# Shaping a minibinder for SdhE

The target, FAD assembly factor SdhE from Alphaproteobacteria: MTDDLEAARKRLSYRAHHRGTKEMDLILGPFADLFLPGYDATKLARFEAVLDQSDADLLSWVTGQSPLGQGADIELLGEVVAFAHKGLAK

The starting binder, 94 residues long: PLTLPERVRRAFLRLFRRFRRARARALARGRSPASVDFRFELQLRVLVHDALHEAAEAPEPAAAEEAAGEGAARARAIIRRTYRSMKRRYDRAA

Predicted complex (target, then binder):
């Protein structure tokens, strides 16, 4: 049970760090590093659904080109978008 | 051969020209340029990340470790200063 949860965290962290575009690697990778250790199984499943979205769609939402209301998980997508805007802000 | 800071500046100029054109197209269509500007920021983060990673790599571990460490720190400082200058230039032009 606990081992399955940690295995899921590692798998999703790997997926977050290894997208098809470096822009998304630099958003989702650090996001996963910061937040996944605190996620339970339900939240990990929600994050997996976000990772299942294409990089084109994720970038469109992150940049504001498309509204978040068209995403599957508006709340979690909103957290990712907010994180992206705080990147190399300094 | 070009130095790392020189390669970063050339890559910035390519991004700057490309994104200025994309920004002009968005404005011509009556659209906010905000998504174009943020996509430029994301590309600049990639450029800086790759440059910092390259500067941190140590080719010789034992004999040149201290000298490599000082050189890497200097290269990182130059890259960060270059990034701030380029971002200011883009923001002023926008």
């Amino acid at each position: 049970m606990t081992d399955d949860l940690e295995a899921a965290r590692k798998r999703l962290s790997y997926r977050a760090h290894h997208r098809g575009t470096k822009e998304m690697d630099l958003i989702l990778g650090p996001f996963a590093d910061l937040f996944l250790p605190g996620y339970d199984a339900t939240k990990l499943a929600r994050f997996e659904a976000v990772l299942d979205q294409s990089d084109a769609d994720l970038l469109s939402w992150v940049t504001g080109q498309s509204p978040l209301g068209q995403g599957a998980d508006i709340e979690l997508l909103g957290e990712v978008v907010a994180f992206a805007h705080k990147g190399l802000a300094k | 051969p070009l130095t790392l800071p020189e390669r970063v500046r050339r890559a910035f100029l390519r991004l700057f020209r490309r994104f200025r054109r994309a920004r002009a197209r968005a404005l011509a269509r009556g659209r906010s340029p905000a998504s174009v500007d943020f996509r430029f920021e994301l590309q600049l983060r990639v450029l800086v990340h790759d440059a910092l990673h390259e500067a941190a790599e140590a080719p010789e571990p034992a004999a040149a470790e201290e000298a490599a460490g000082e050189g890497a720190a200097r290269a990182r400082a130059i890259i960060r200063r270059t990034y701030r200058s380029m971002k200011r230039r883009y923001d002023r032009a926008a």

The target's site combines charged Lys22 and Glu23, hydrophobic Leu26, Ile27 and Leu88, and a patch around Val62 and Thr63. The binder's second helix lies across it.

Every structure and binding outcome here is a computational prediction, not an assay result. All mutations are in the binder, and each design is built on and compared with the best design so far.

## Arginine 45 to asparagine, valine 46 to threonine, aspartate 50 to serine

Arg45 hydrogen-bonds to target Ala84, Val46 touches target Leu26, and Asp50 forms a salt bridge with target Lys22. Which way, if any, does binding move?

Prediction: Sharply downward. No reliable pose emerges, perhaps because the salt bridge and hydrophobic packing go together.

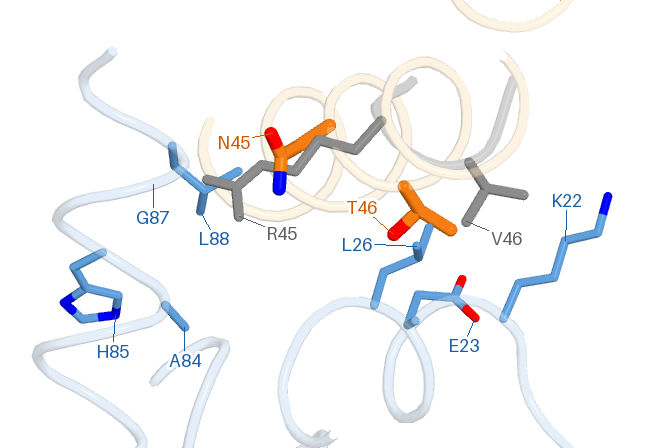
Arginine 45 to asparagine and valine 46 to threonine (old gray, new orange), near target Lys22 and Leu88 (blue). In every panel, a dashed line is a polar contact in that particular model; the discussion ignores those that don't recur across predictions.

## Serine 35 to proline, arginine 39 to leucine, glutamate 41 to lysine, histidine 49 to arginine

Ser35 touches target Thr63 and Gln65, Arg39 grazes target Leu59, Glu41 has no steady partner, and His49 meets target Leu26. True or false: these mutations favor binding?

Prediction: True, and they carry forward. Pro35 adds target Gly64, and Leu39 settles against target Leu59. Added nonpolar contact may help, though no mutation is isolated.

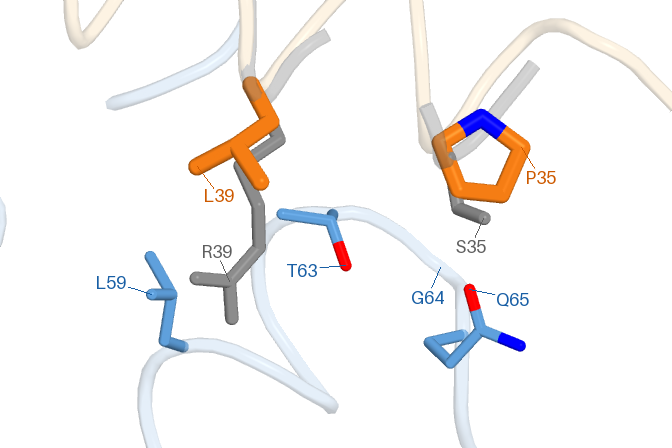
Serine 35 to proline and arginine 39 to leucine, near target Leu59 and Thr63.

## Arginine 45 to alanine, arginine 49 to leucine, aspartate 50 to glutamate

Arg45 now hydrogen-bonds to target Gly87's backbone, Arg49 touches target Leu26, and Asp50 pairs with target Lys22. Is this a worse binder?

Prediction: Yes, far worse. Leu49 and Glu50 keep those contacts, but Ala45 loses the bond and hardly reaches target Leu88, suggesting that position needs length.

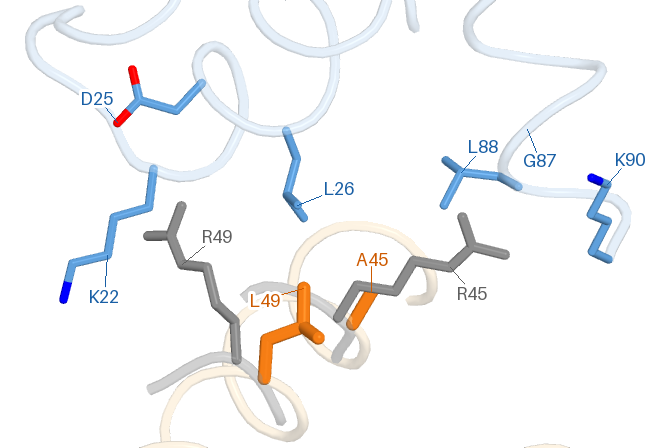
Arginine 45 to alanine and arginine 49 to leucine, near target Leu26 and Leu88.

## Phenylalanine 38 to leucine, leucine 42 to tyrosine, arginine 45 to glutamate

All three old residues touch target Leu88, and Leu42 also meets target Ile27. Does this variant retain less affinity?

Prediction: Yes, much less. Its placement is uncertain; tyrosine may be too bulky for leucine's hydrophobic seat.

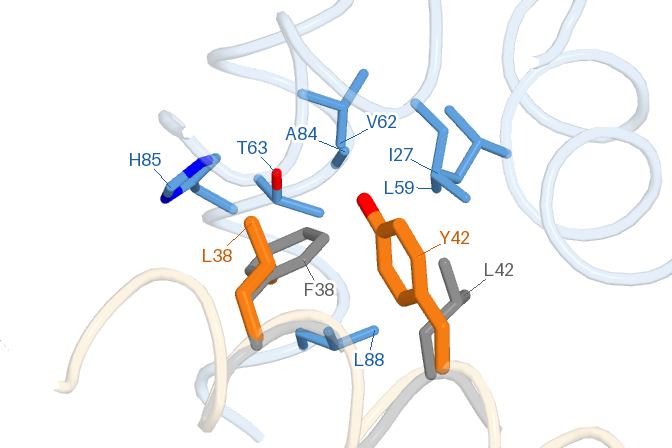
Leucine 42 to tyrosine and phenylalanine 38 to leucine, overlaid on the earlier pose near target Ile27 and Leu88.

## Leucine 39 to valine, arginine 49 to methionine, lysine 87 to glycine

Leu39 and Arg49 touch target Leu59 and Leu26 respectively; Lys87, on the third helix, hydrogen-bonds to target Lys90. Is this a gain-of-binding variant?

Prediction: No, it loses heavily, with no dependable pose. Valine shortens the reach, and glycine may loosen the helix.

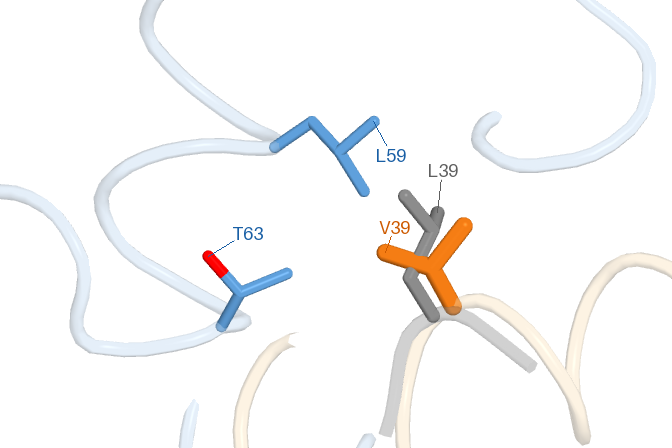
Leucine 39 to valine, near target Leu59 and Thr63.

## Phenylalanine 38 to valine, arginine 45 to isoleucine, valine 46 to lysine

Phe38 covers target Val62, Arg45 bonds to target Gly87, and Val46 sits against target Lys22. Do the mutations compromise binding?

Prediction: Yes, severely. No convincing complex forms. Isoleucine cannot make arginine's hydrogen bond, and Lys46 may crowd or repel target Lys22.

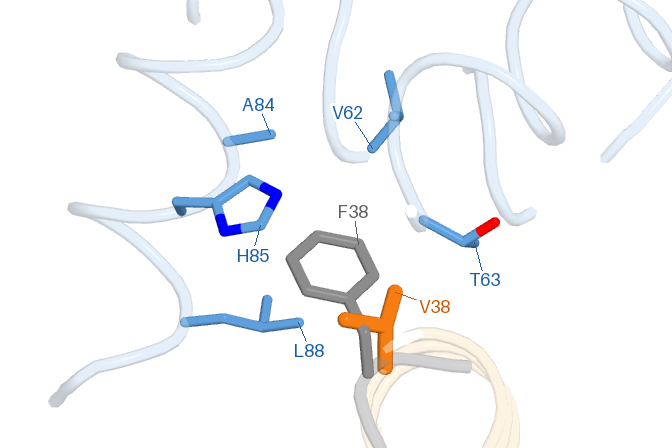
Phenylalanine 38 to valine, overlaid on the earlier pose near target Val62 and Thr63.

## Leucine 42 to phenylalanine, glutamine 43 to leucine, valine 46 to isoleucine, aspartate 50 to lysine

Leu42 and Val46 pack centrally, Gln43 hydrogen-bonds to target Glu23, and Asp50 pairs with target Lys22. Where does binding move, if anywhere?

Prediction: Far downward, without a trustworthy pose. Likely causes include central crowding and like charges replacing a salt bridge.

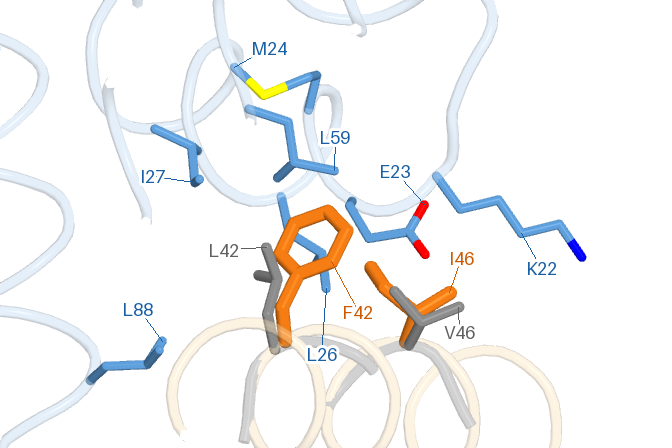
Leucine 42 to phenylalanine and valine 46 to isoleucine, overlaid on the earlier pose near target Glu23 and Ile27.

## Alanine 22 to lysine, phenylalanine 38 to valine, arginine 45 to lysine

Binder Ala22 lies outside the interface, Phe38 spans target Val62, Thr63 and Leu88, and Arg45 bonds to target Gly87. True or false: binding benefits?

Prediction: True, and all three are kept. Val38 touches only target Val62 and Thr63, while Lys45 preserves the bond and adds target Leu26. Valine's earlier failure therefore probably reflects its companion mutations.

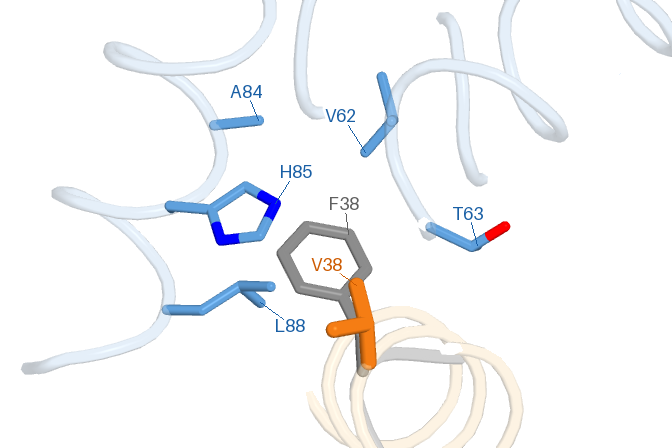
Phenylalanine 38 to valine, near target Val62 and Thr63.

## Valine 46 to proline, aspartate 50 to leucine, lysine 87 to valine

Val46 and Asp50 meet target Lys22; Lys87 bonds to the target backbone at Leu88 and Lys90. Does this design bind worse?

Prediction: Yes, much worse, and its pose is unresolved. Proline may disrupt the helix, while the other replacements cannot supply the polar bonds.

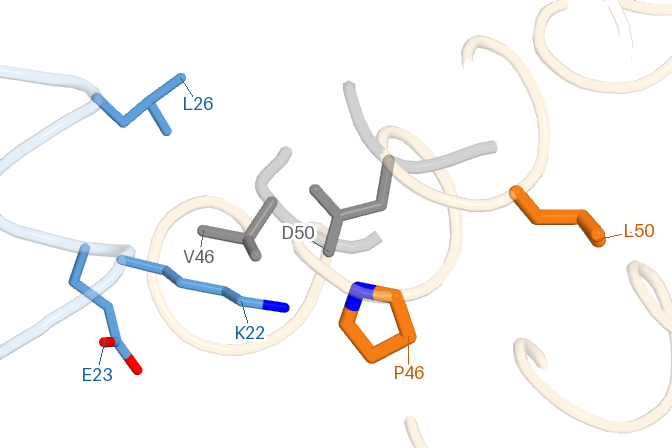
Valine 46 to proline and aspartate 50 to leucine, overlaid on the earlier pose near target Lys22.

## Alanine 34 to glutamate, valine 38 to alanine, arginine 49 to glutamine, lysine 87 to arginine

Ala34 and Arg49 only brush the target, Val38 touches target Val62 and Thr63, and Lys87 holds the target backbone. Is less affinity retained?

Prediction: Yes, less. Arg87 keeps the bonds, but Ala38 loses target Val62 and Lys41 leaves target Leu88, suggesting thinner packing is responsible.

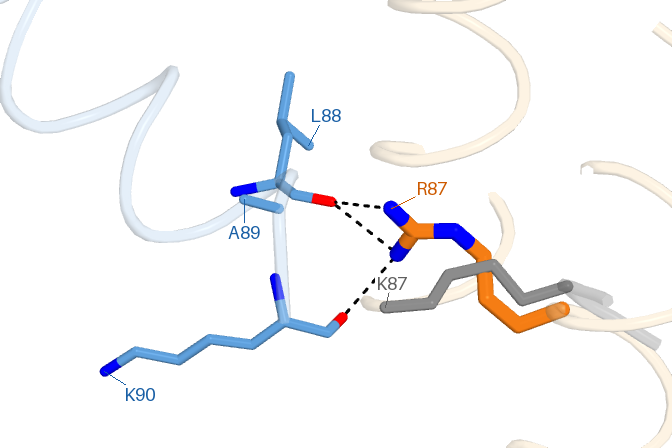
Lysine 87 to arginine, near target Leu88 and Lys90.

## Phenylalanine 16 to leucine, alanine 75 to leucine, arginine 92 to alanine

These residues, on the first and third helices, lack steady target contact. Do the mutations count as a gain of binding?

Prediction: No, binding is about neutral. The replacements also stay off the interface and are not kept.

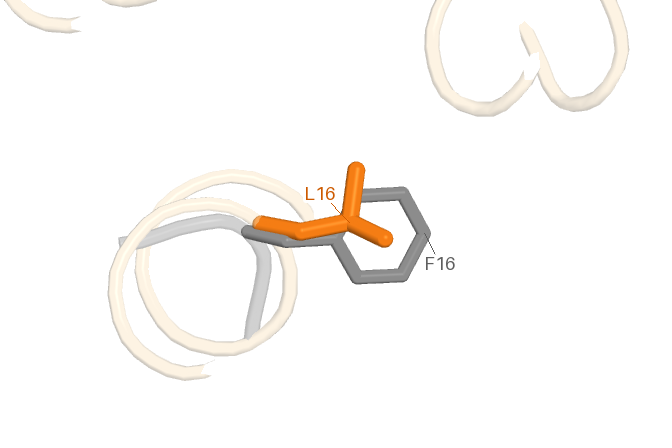
Phenylalanine 16 to leucine, with no target residue nearby.

## Alanine 34 to asparagine, lysine 41 to arginine, lysine 87 to histidine

Ala34 grazes target Thr63, while Lys41 and Lys87 both engage target Leu88. Is binding compromised?

Prediction: Yes, badly. Histidine may fall short of the target backbone, but without a reliable pose the cause is unclear.

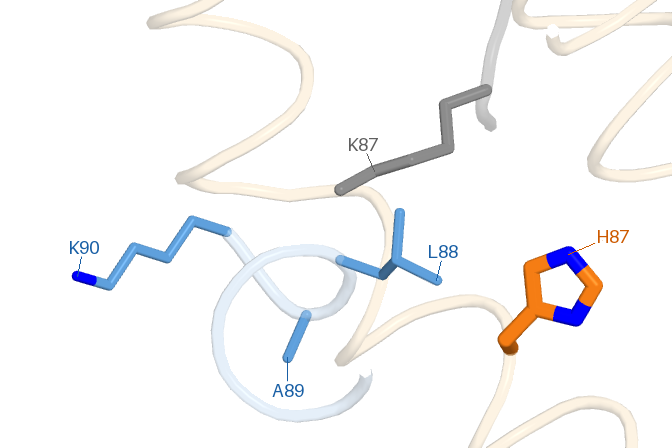
Lysine 87 to histidine, overlaid on the earlier pose near target Leu88 and Lys90.

## Alanine 34 to isoleucine, valine 38 to phenylalanine, leucine 42 to valine, lysine 45 to arginine

Ala34 and Val38 lie by target Thr63; Leu42 and Lys45 share target Leu88. In what direction, if any, does binding go?

Prediction: Steeply downward, with no settled pose. Phe38 and Arg45 are tolerated in earlier designs, so suspicion falls on Ile34 or the shorter Val42.

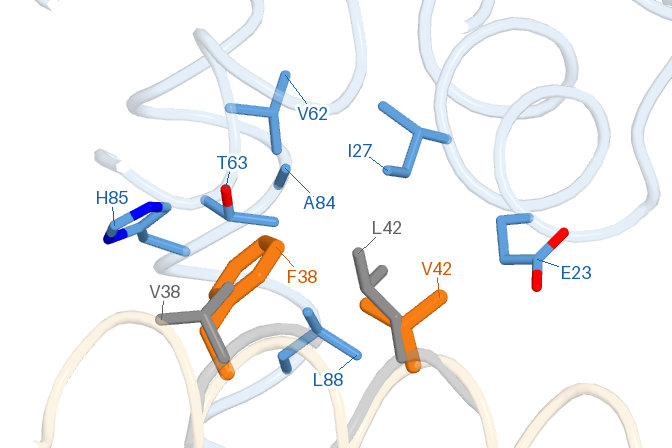
Valine 38 to phenylalanine and leucine 42 to valine, near target Ile27 and Val62.

## Valine 38 to alanine, aspartate 50 to glutamate, lysine 87 to glutamate

The old residues engage target Val62, Lys22 and Lys90 respectively. True or false: the replacements favor binding?

Prediction: False; they strongly disfavor it. Glu50 keeps the salt bridge, but Ala38 loses target Val62, Glu87 disengages, and binder Tyr83 releases target Lys90. Losing the third helix's grip probably contributes.

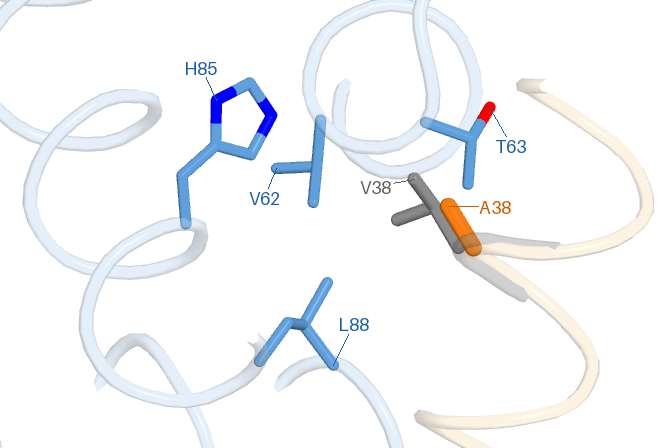
Valine 38 to alanine, near target Val62 and Thr63.

## Valine 48 to glutamate, glutamate 65 to aspartate, tyrosine 83 to arginine

Only Tyr83 has a steady contact, a hydrogen bond to target Lys90's backbone. Is the result a worse binder?

Prediction: No, it binds better and carries forward. Arg83 keeps that bond. Lys87 gains packing against target Ala89 and Lys90, although it and Lys45 each give up a hydrogen bond. Arginine may suit the target's negatively charged C-terminus, but its effect is not isolated.

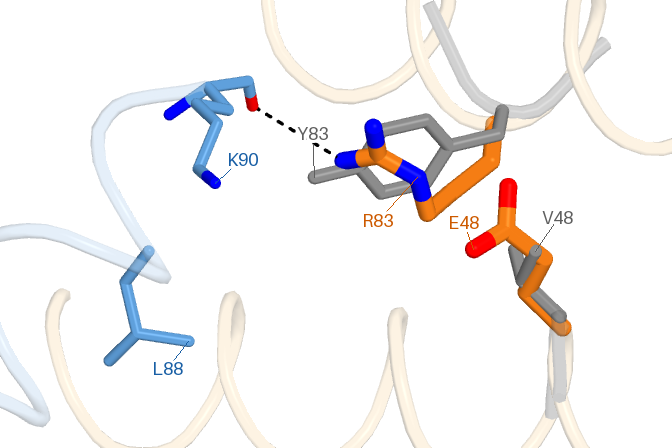
Tyrosine 83 to arginine and valine 48 to glutamate, with target Leu88 and Lys90.

## Arginine 20 to glutamate, alanine 68 to threonine, serine 85 to glutamate

None of these first- and third-helix residues steadily touches the target. Does the variant hold less affinity?

Prediction: No, about the same, presumably because the replacements also lack target partners. They are left behind.

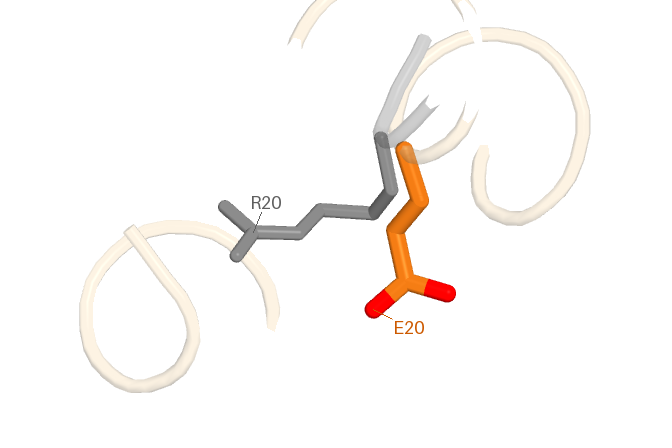
Arginine 20 to glutamate, with no target residue nearby.

## Valine 36 to leucine, glutamine 43 to arginine, arginine 81 to alanine

Only Gln43 is in the interface, hydrogen-bonding to target Glu23. Should we expect a gain of binding?

Prediction: No, it is roughly neutral and is not kept. Arg43 forms a salt bridge with target Glu23, apparently an even trade.

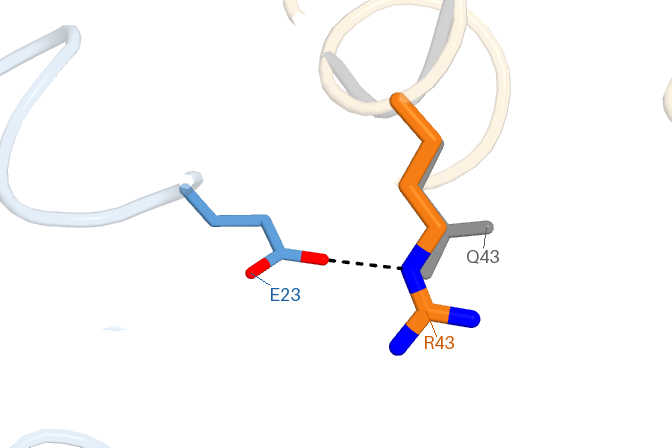
Glutamine 43 to arginine, beside target Glu23.

## Alanine 34 to serine, proline 35 to tyrosine, arginine 49 to asparagine

Pro35 rests on target Thr63 and Gln65; the other two make glancing contacts. Do these mutations compromise binding?

Prediction: Yes, greatly. The binder shifts, putting Tyr35 on target Leu26 and Asn49 on target Thr63. Tyrosine may not fit proline's place.

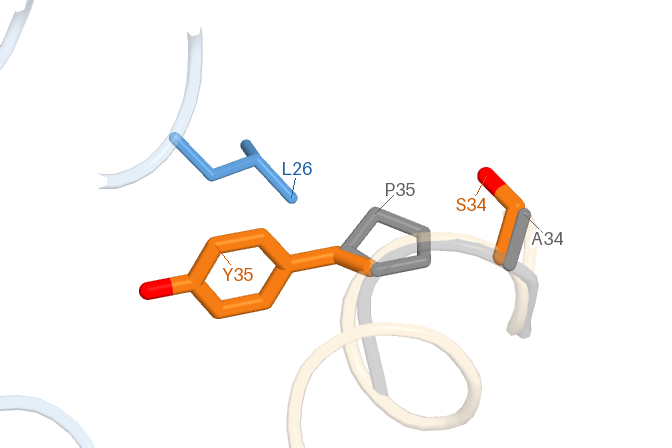
Proline 35 to tyrosine and alanine 34 to serine near target Leu26, with the old binder overlaid on the new pose.

## Leucine 42 to arginine, glutamine 43 to histidine, lysine 45 to arginine, valine 46 to isoleucine

Together, the old residues cover target Lys22, Glu23, Ile27 and Leu88. Which way does binding move, if at all?

Prediction: Far downward. No credible pose remains, plausibly because Arg42 brings bulk and charge to a hydrophobic spot.

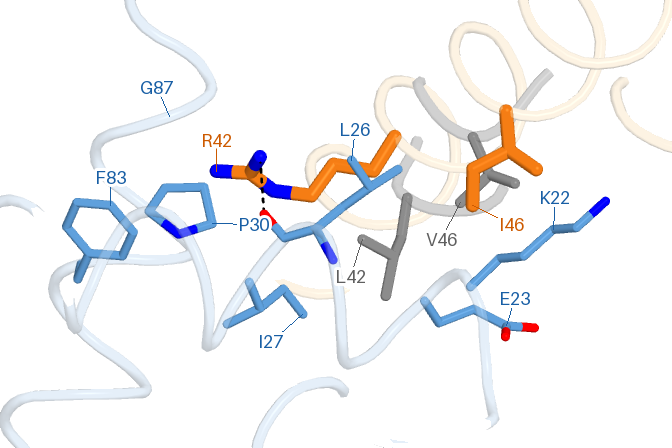
Leucine 42 to arginine and valine 46 to isoleucine, near target Leu26 and Ile27.

## What SdhE wants from a binder

The best design overall is the one that introduces Glu48, Asp65 and Arg83. It is predicted to bind far better than the start, with a confidently modelled interface.

Its sequence: PLTLPERVRRAFLRLFRRFRRKRARALARGRSPAPVDVLFKLQLKVLERDALHEAAEAPEPAAADEAAGEGAARARAIIRRTRRSMKRRYDRAA

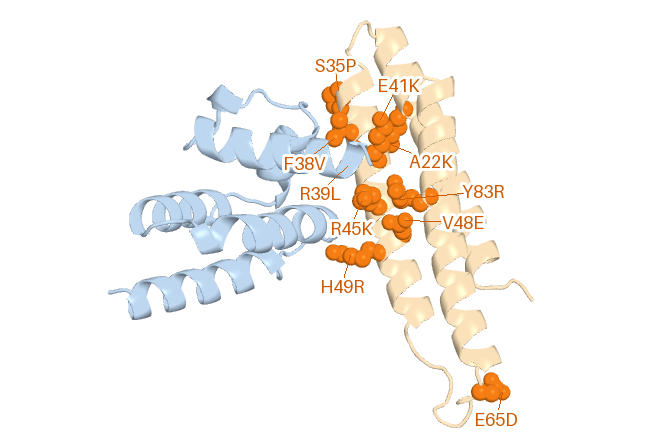
The final complex, with target pale blue, binder pale orange and mutated side chains as orange spheres.

The predictions favor modest nonpolar side chains along the second helix: Pro35 and Val38 around target Thr63, Leu39 on target Leu59, Leu42 between target Ile27 and Leu88, and Val46 against target Lys22 and Glu23. Those two target charges are matched by Asp50 and by glutamine or arginine at 43. Long, positive side chains at binder positions 41, 45, 83 and 87 suit the target's last residues, offering packing and backbone hydrogen bonds.

Because mutations come in groups, individual blame remains an inference. Still, the predictions favor avoiding a resized or charged residue at 42, alanine at 38 or 45, bulk at 35, replacement of Val46 or Asp50, and loss of the positive charge at 87.